Fitting a nanobody to the Prp protease of Dialister micraerophilus

How can a protein grip a surface where greasy side chains lie among polar ones? Covering hydrocarbon is favorable, but a polar group that loses its water needs a new partner, and every atom needs room. Here the surface belongs to the ribosomal processing cysteine protease Prp of Dialister micraerophilus, and the binder is a nanobody. All structures and binding effects described are predicted by computation; none has been measured.

Target sequence: MIIVKLSYGKESLFCDKFSVSGHADAYSDSLGYDIVCASVSAIVLTTALGLRDVLKINGQFDSDIGILKVDLNKKSTKESEIIIQTMLEGLREISRQYPGRIKLIESRG

Starting nanobody: EVQLVESGGGVVQPGGSLRLSCVASRITSSLFAMAWYRQTPGNQRDWLATIFILGFKNYADSVKGRFTVSRDNAKNTVYLQMNSLRPEDTALYYCRDIINDYWGQGTLVTVSS

Modelled complex:
């Protein structure tokens, strides 16, 4: 299962951090690849590029500790939240098409 | 055109370990999804493992728990760590860029006493 964790500050409406990890376990011999892993990779990569390269938020975008960790260093904005909510809509659609492959977890704190 | 070069093959005793490397020749090559395959004479290439650009991984049941795929995006390199090797793992090992359907030349792994 792919796990997507989002962290909000106690008093913030905007996501400050998110991480993506795990595995979809949806390899298909007929396709020759895991379409859930491919789809999630494209959606999440696009989100990270939007935050880093389009909005130019000076945060941490680390892919070496887990699959991906994004920390906006409390510099989230209305625009960054729109990008992240767009990612979540895409992930929810993949989750509807492939039940049991993606879990979204939100926390405040 | 992307050129893939495998290395790290060799002769090893049963129970031993090897690490294979696959280096892509161009920075703009699609490393979106890279896979390892192996082939014995007279047989089709068998899929072993896939790794995606963000690090999602899939393994064939025959190697799960023994083989680990990993990547270093800064070096355009994908690795296959092979542990607990068995004589049945003797094969020519290939890496593949799945999206662009490019293959390397292969690196030979021989597991024997």
């Amino acid at each position: 299962m792919i796990i997507v964790k989002l962290s909000y500050g106690k008093e913030s409406l905007f996501c400050d951090k998110f991480s993506v990890s795990g595995h979809a376990d949806a390899y298909s011999d007929s396709l020759g690849y895991d379409i859930v892993c491919a789809s999630v990779s494209a959606i999440v990569l696009t989100t990270a590029l939007g935050l880093r390269d389009v909005l130019k938020i000076n945060g941490q975008f680390d892919s070496d500790i887990g699959i991906l960790k994004v920390d906006l260093n409390k510099k989230s904005t209305k625009e960054s939240e729109i990008i992240i909510q767009t990612m979540l809509e895409g992930l929810r659609e993949i989750s509807r098409q492939y039940p049991g492959r993606i879990k979204l977890i939100e926390s405040r704190g | 055109e992307v050129q893939l070069v495998e290395s790290g093959g060799g002769v090893v005793q049963p129970g031993g370990s090897l690490r294979l490397s696959c280096v892509a020749s161009r920075i703009t090559s699609s490393l979106f999804a890279m896979a390892w395959y192996r082939q014995t004479p007279g047989n089709q290439r068998d899929w072993l493992a896939t790794i995606f650009i963000l690090g999602f991984k899939n393994y064939a049941d025959s190697v799960k728990g023994r083989f680990t795929v990993s990547r270093d995006n800064a070096k355009n390199t994908v690795y296959l760590q092979m542990n607990s090797l068995r004589p049945e793992d003797t094969a020519l090992y290939y890496c593949r860029d799945i999206i662009n359907d490019y293959w390397g030349q292969g690196t030979l792994v021989t597991v024997s006493s």

Residues are numbered sequentially along each chain, not by an antibody scheme. Every substitution is in the nanobody, and each mutant is built from, and compared with, the best design so far.

Nanobody Asn58, in the CDR2 loop, hydrogen-bonds to target Asp34 and lies against Tyr27. What happens on changing asparagine 58 to tyrosine? The mutant scores far below the starting design. It yields no reliable pose, so there are no new contacts to inspect, but the ring may be too large for the amide's place.

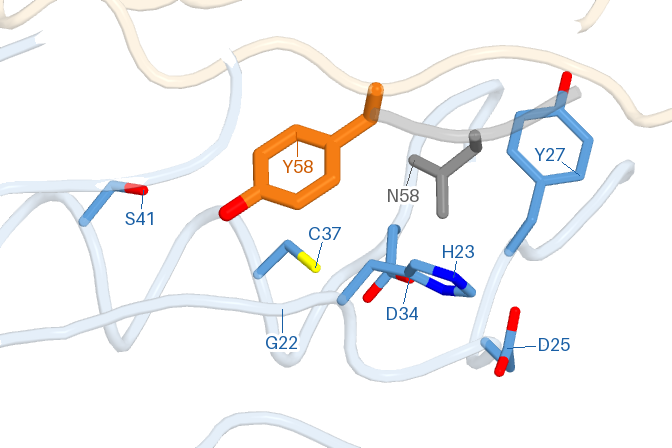
Asparagine 58 to tyrosine near target Tyr27 and Asp34, with the old side chain gray, the new one orange and target residues blue. Here and below, any dashes link polar atoms that lie close in one sampled model; the text goes by what most predictions agree on, which may be fewer bonds.

In CDR1, Phe32 rests on the target helix at Ala38, Ser41 and Ala42, while Leu54 in CDR2 meets Ser41, Val44 and Leu45. What if we pair phenylalanine 32 to tyrosine with leucine 54 to isoleucine? The pair is predicted to be tolerated, with no real gain, and is not kept. Tyr32 hydrogen-bonds to the target backbone at Ala38 and Ala42, but Ile54 misses Leu45 and nanobody Phe56 loses Ser41. Gains and losses may cancel.

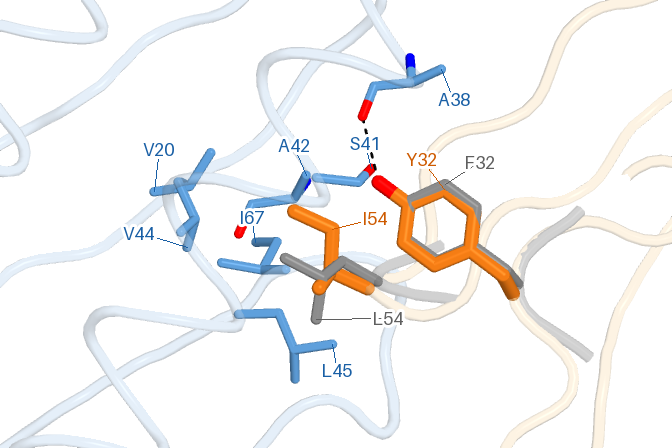
Phenylalanine 32 to tyrosine and leucine 54 to isoleucine, with target Ala38, Ser41, Ala42, Val44 and Leu45.

How does asparagine 58 to phenylalanine fare, putting a plain ring in place of the amide bonded to target Asp34? It is predicted to be severely damaging. Again no dependable pose emerges, which suggests that tyrosine's hydroxyl was not the main trouble.

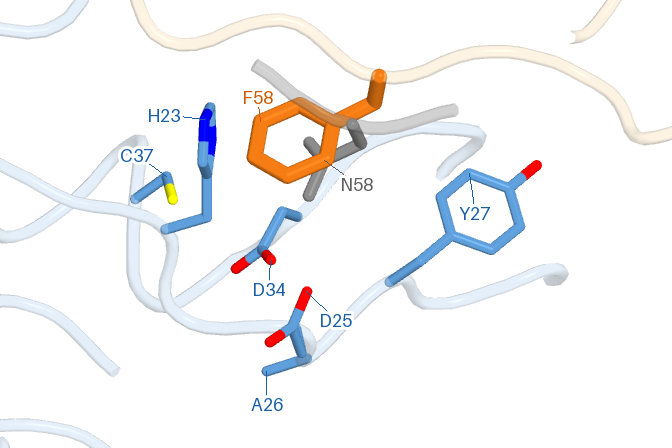
Asparagine 58 to phenylalanine near target His23, Tyr27 and Asp34.

Phe52, in CDR2, contacts target Asp34, Cys37 and Ala38. What follows from phenylalanine 52 to tryptophan? This substitution is predicted to boost binding and is carried forward. Trp52 keeps all three partners and adds Tyr33, although nanobody Phe32 loses Ala38. The broader ring probably covers more of the surface where the target's loop meets its helix.

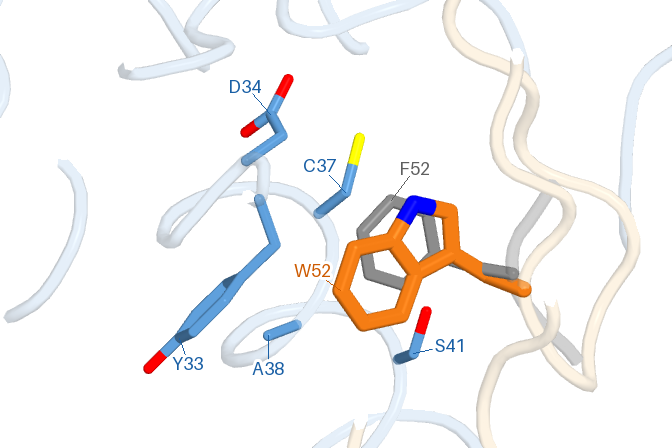
Phenylalanine 52 to tryptophan, with target Tyr33, Asp34, Cys37 and Ala38.

Leu54 now touches target Ser41, Val44, Leu45 and Leu68, and Phe56 touches Ile2, Val20, Cys37 and Val40. What comes of leucine 54 to isoleucine together with phenylalanine 56 to leucine? The mutant is expected to be a stronger binder, and both substitutions stay. Ile54 retains those partners and forms a backbone hydrogen bond with Leu68; Leu56 trades Val20 for Ser21 and Gly22. The loop may settle more snugly between helix and strands, though neither change can be credited alone.

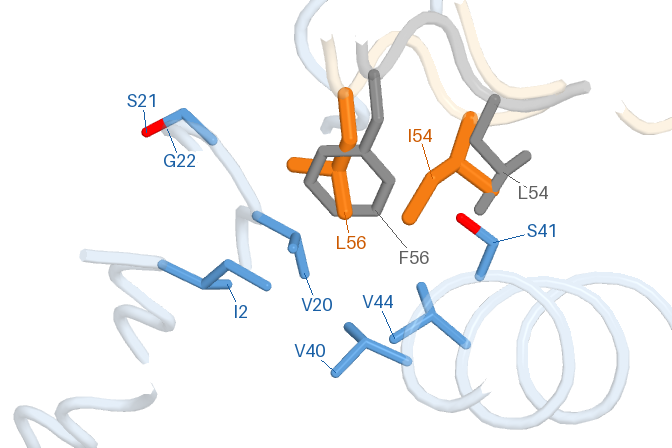
Leucine 54 to isoleucine and phenylalanine 56 to leucine, with target Ile2, Val20, Ser21, Gly22, Val40 and Val44.

Phe32 now covers target Ser41, Ala42 and Leu45, and Ile53 in CDR2 also leans on Leu45. How does phenylalanine 32 to tyrosine combine with isoleucine 53 to phenylalanine? The combination is predicted to impair binding sharply and is dropped. Tyr32 makes its backbone hydrogen bonds again and Phe53 touches Leu45, but positions 32 and 54 both lose that leucine. Tyr32 was tolerated in an earlier pairing, so suspicion falls on Phe53, without proof.

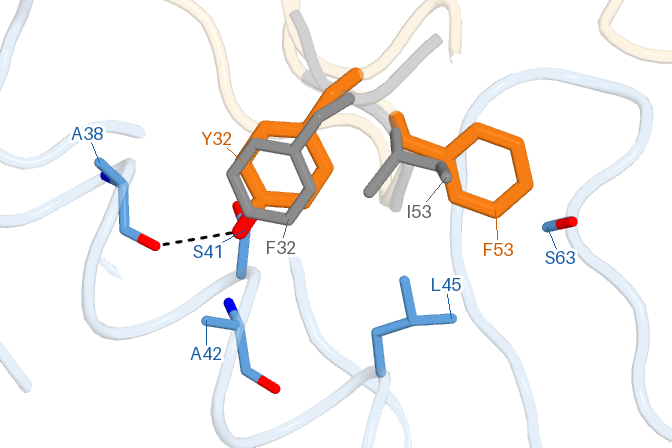
Phenylalanine 32 to tyrosine and isoleucine 53 to phenylalanine, with target Ala38, Ser41, Ala42 and Leu45.

Lys57, in CDR2, only grazes target Gly22 and His23. Does lysine 57 to glutamine make a difference? The mutant scores about level with the best design so far and is not adopted. Gln57 gains a backbone hydrogen bond to His23, which nanobody Tyr59 also reaches, while Leu56 loses Gly22. The positive charge seems dispensable.

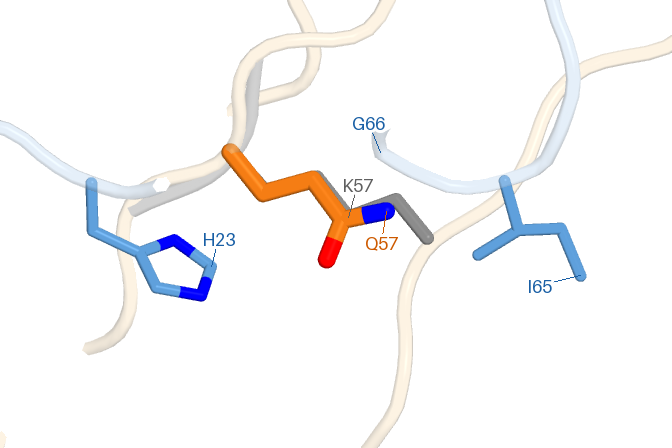
Lysine 57 to glutamine near target His23, Ile65 and Gly66.

Asn58 still donates its hydrogen bond to target Asp34. What about asparagine 58 to histidine, a polar ring? A large drop in binding is predicted. His58 lies against His23 and abandons Asp34. Despite a few new contacts elsewhere, nanobody Trp47 loses Tyr27, Phe32 loses Leu45, and Ile54 loses its backbone bond. Polarity apparently cannot make up for the wrong shape.

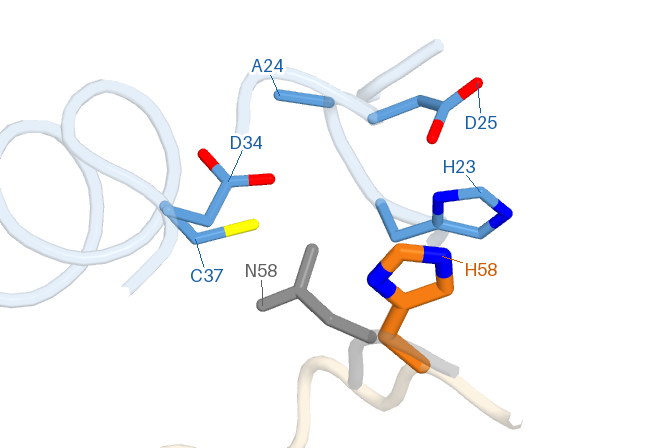
Asparagine 58 to histidine, with target His23, Asp25 and Asp34.

Ile54 spans target Ser41, Val44, Leu45 and Leu68. What is the effect of isoleucine 54 to proline? It is predicted to diminish binding. The backbone bond with Leu68 survives and nanobody Gly55 adds one with Gly66, but Pro54 reaches neither Val44 nor Leu45. That lost hydrophobic contact probably outweighs the extra bond.

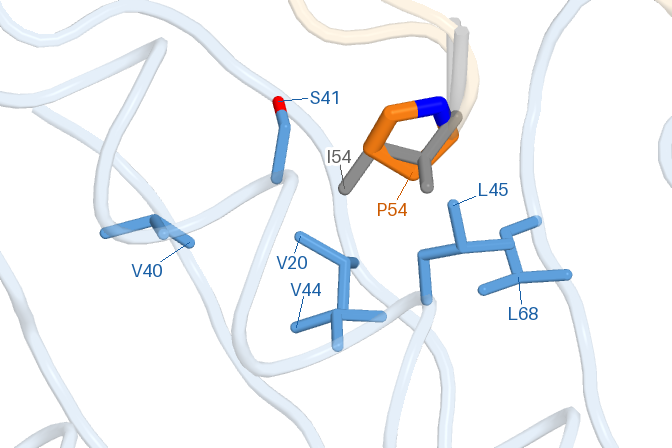
Isoleucine 54 to proline, with target Ser41, Val44, Leu45 and Leu68.

What if the amide facing target Asp34 is trimmed away, by asparagine 58 to alanine? The mutant scores below the best design so far, though the drop is smaller than with the rings. Ala58 merely brushes His23 and Asp34, and nanobody Trp52 exchanges Tyr33 for Ser41. Losing the hydrogen bond seems costly in itself, with bulk adding a further penalty.

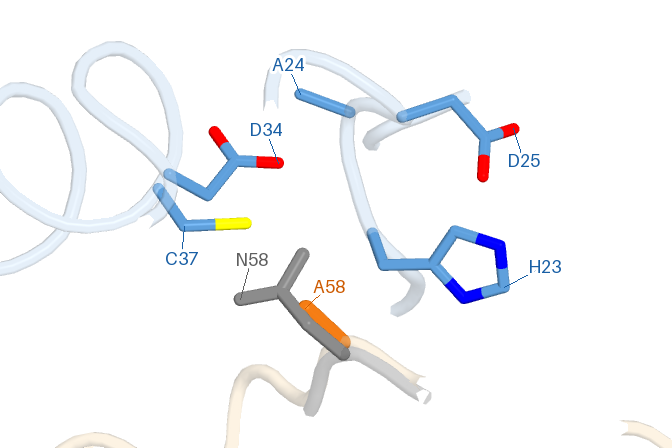
Asparagine 58 to alanine near target His23 and Asp34.

Trp52 lies across target Tyr33, Asp34, Cys37 and Ala38. How does the flexible chain of tryptophan 52 to methionine compare? The result is expected to be a much weaker binder. Met52 holds Cys37 and Ala38 and picks up Ser41, but leaves Tyr33 and Asp34. A thin chain evidently cannot stand in for a broad, flat ring.

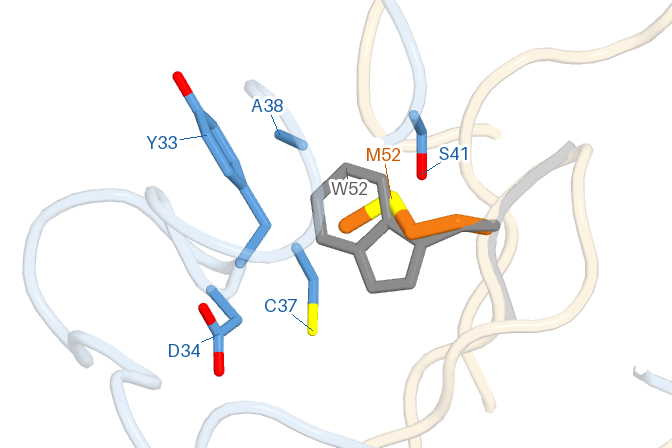
Tryptophan 52 to methionine, with target Tyr33, Asp34, Cys37, Ala38 and Ser41.

Ile53 has a single target partner, Leu45. Does swapping isomers, isoleucine 53 to leucine, matter? The swap is predicted to be damaging. Leu53 still touches Leu45, while nanobody Trp52 gains Ser41 and Ile98 in CDR3 loses Tyr33. These contacts do not clearly explain the result; isoleucine's branch next to the backbone may help shape the loop.

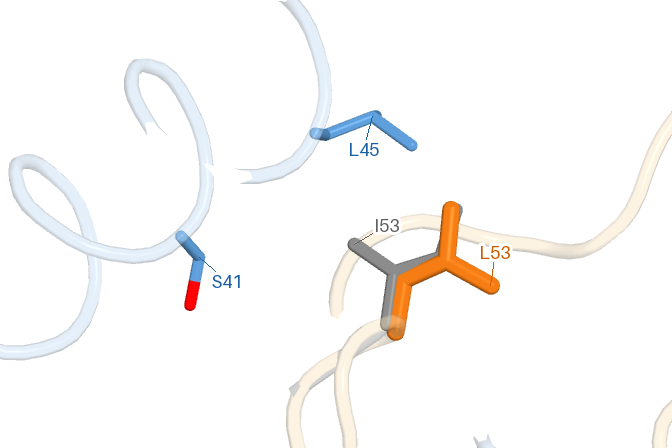
Isoleucine 53 to leucine beside target Ser41 and Leu45.

With Ile53 on target Leu45 and Lys57 skimming Gly22 and His23, what do isoleucine 53 to histidine and lysine 57 to glutamine do together? This mutant scores far below the best design so far. His53 still meets Leu45, and Gln57 makes only glancing contacts. Because Gln57 alone was neutral, histidine is the likely cause, perhaps because a polar ring is a poor match for leucine.

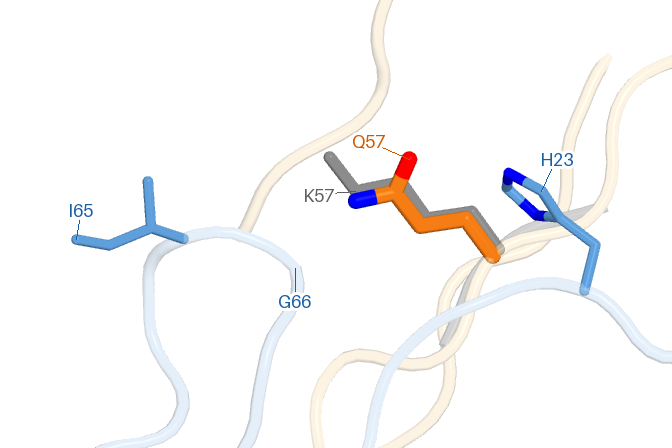
Lysine 57 to glutamine near target His23, Ile65 and Gly66.

What does tryptophan 52 to isoleucine do, replacing the ring over target Tyr33, Asp34, Cys37 and Ala38 with a compact branched group? Binding is predicted to be greatly diminished. No trustworthy pose is found. Taken with methionine, this suggests that being hydrophobic is not enough here.

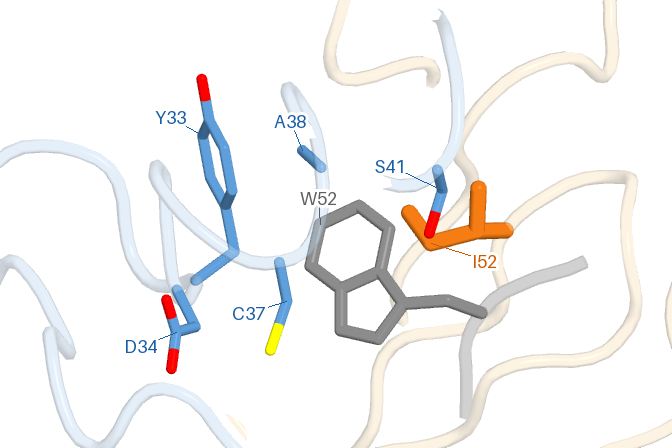
Tryptophan 52 to isoleucine, with target Tyr33, Asp34, Cys37 and Ala38.

Gly55, in CDR2, has no side chain and scarcely meets target Gly66. What happens with glycine 55 to tyrosine? The substitution is predicted to improve binding and is kept. Tyr55 lies against Ser63, Gly66, Ile67 and Leu68, and nanobody Lys57 hydrogen-bonds to the Gly66 backbone. Covering this stretch of strand and loop appears to repay the loss of Ile54's backbone bond with Leu68.

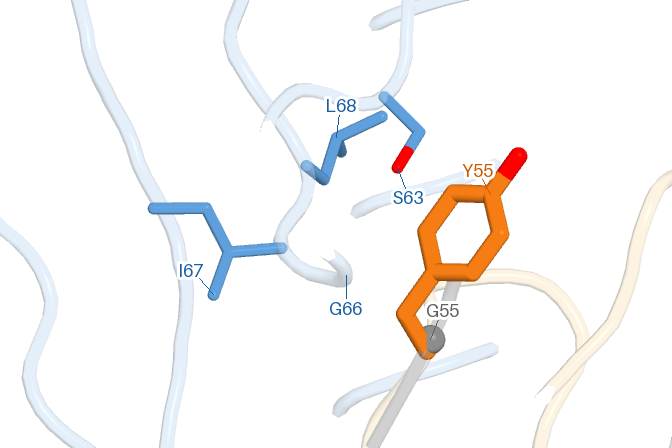
Glycine 55 to tyrosine, with target Ser63, Gly66, Ile67 and Leu68.

Phe32 remains on target Ser41, Ala42 and Leu45. How does phenylalanine 32 to tryptophan turn out? It is predicted to impair binding, so phenylalanine stays. Trp32 loses Ser41, and nanobody Ile54 loses a contact with Val20, although Lys57 gains a backbone bond with Gly22. The larger ring may sit less well on the helix and shift its neighbors.

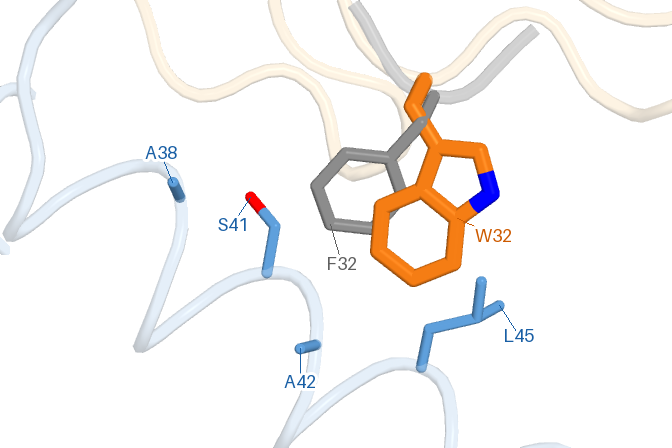
Phenylalanine 32 to tryptophan, with target Ala38, Ser41, Ala42 and Leu45.

The best design overall carries Trp52, Ile54, Tyr55 and Leu56. It scores far above the start, and its interface is predicted with confidence.

Final nanobody: EVQLVESGGGVVQPGGSLRLSCVASRITSSLFAMAWYRQTPGNQRDWLATIWIIYLKNYADSVKGRFTVSRDNAKNTVYLQMNSLRPEDTALYYCRDIINDYWGQGTLVTVSS

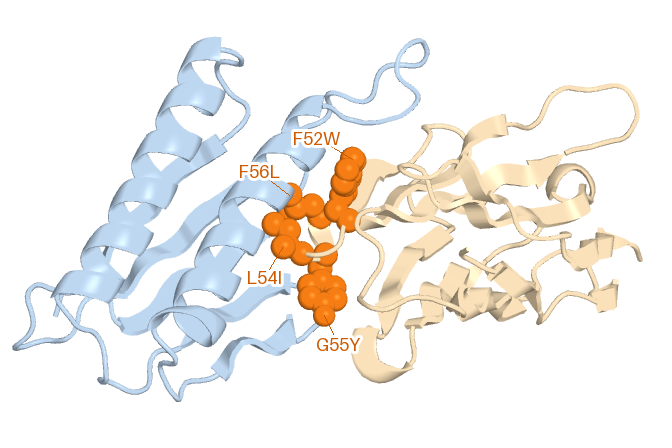
The final complex, with the target pale blue, the nanobody pale orange and the side chains that differ from the start as orange spheres.

What, then, does this target want? The predictions favor an interface carried mainly by CDR2. They favor a broad aromatic ring at nanobody position 52, over target Tyr33, Asp34, Cys37 and Ala38, and tyrosine at 55, against Ser63 and Gly66 through Leu68. Isoleucine at 54 and leucine at 56, favored as a pair, cover the hydrophobic patch that includes target Ile2, Val20, Val40 and Val44. Isoleucine at 53 and phenylalanine at 32 suit target Leu45, and asparagine at 58 supplies a compact hydrogen-bond donor for Asp34. Position 57 accepts lysine or glutamine.

The same predictions argue against rings or alanine at 58, methionine or isoleucine at 52, leucine and probably rings at 53, proline at 54 and tryptophan at 32. They also suggest that an added hydrogen bond is of little use when it comes at the expense of hydrophobic packing.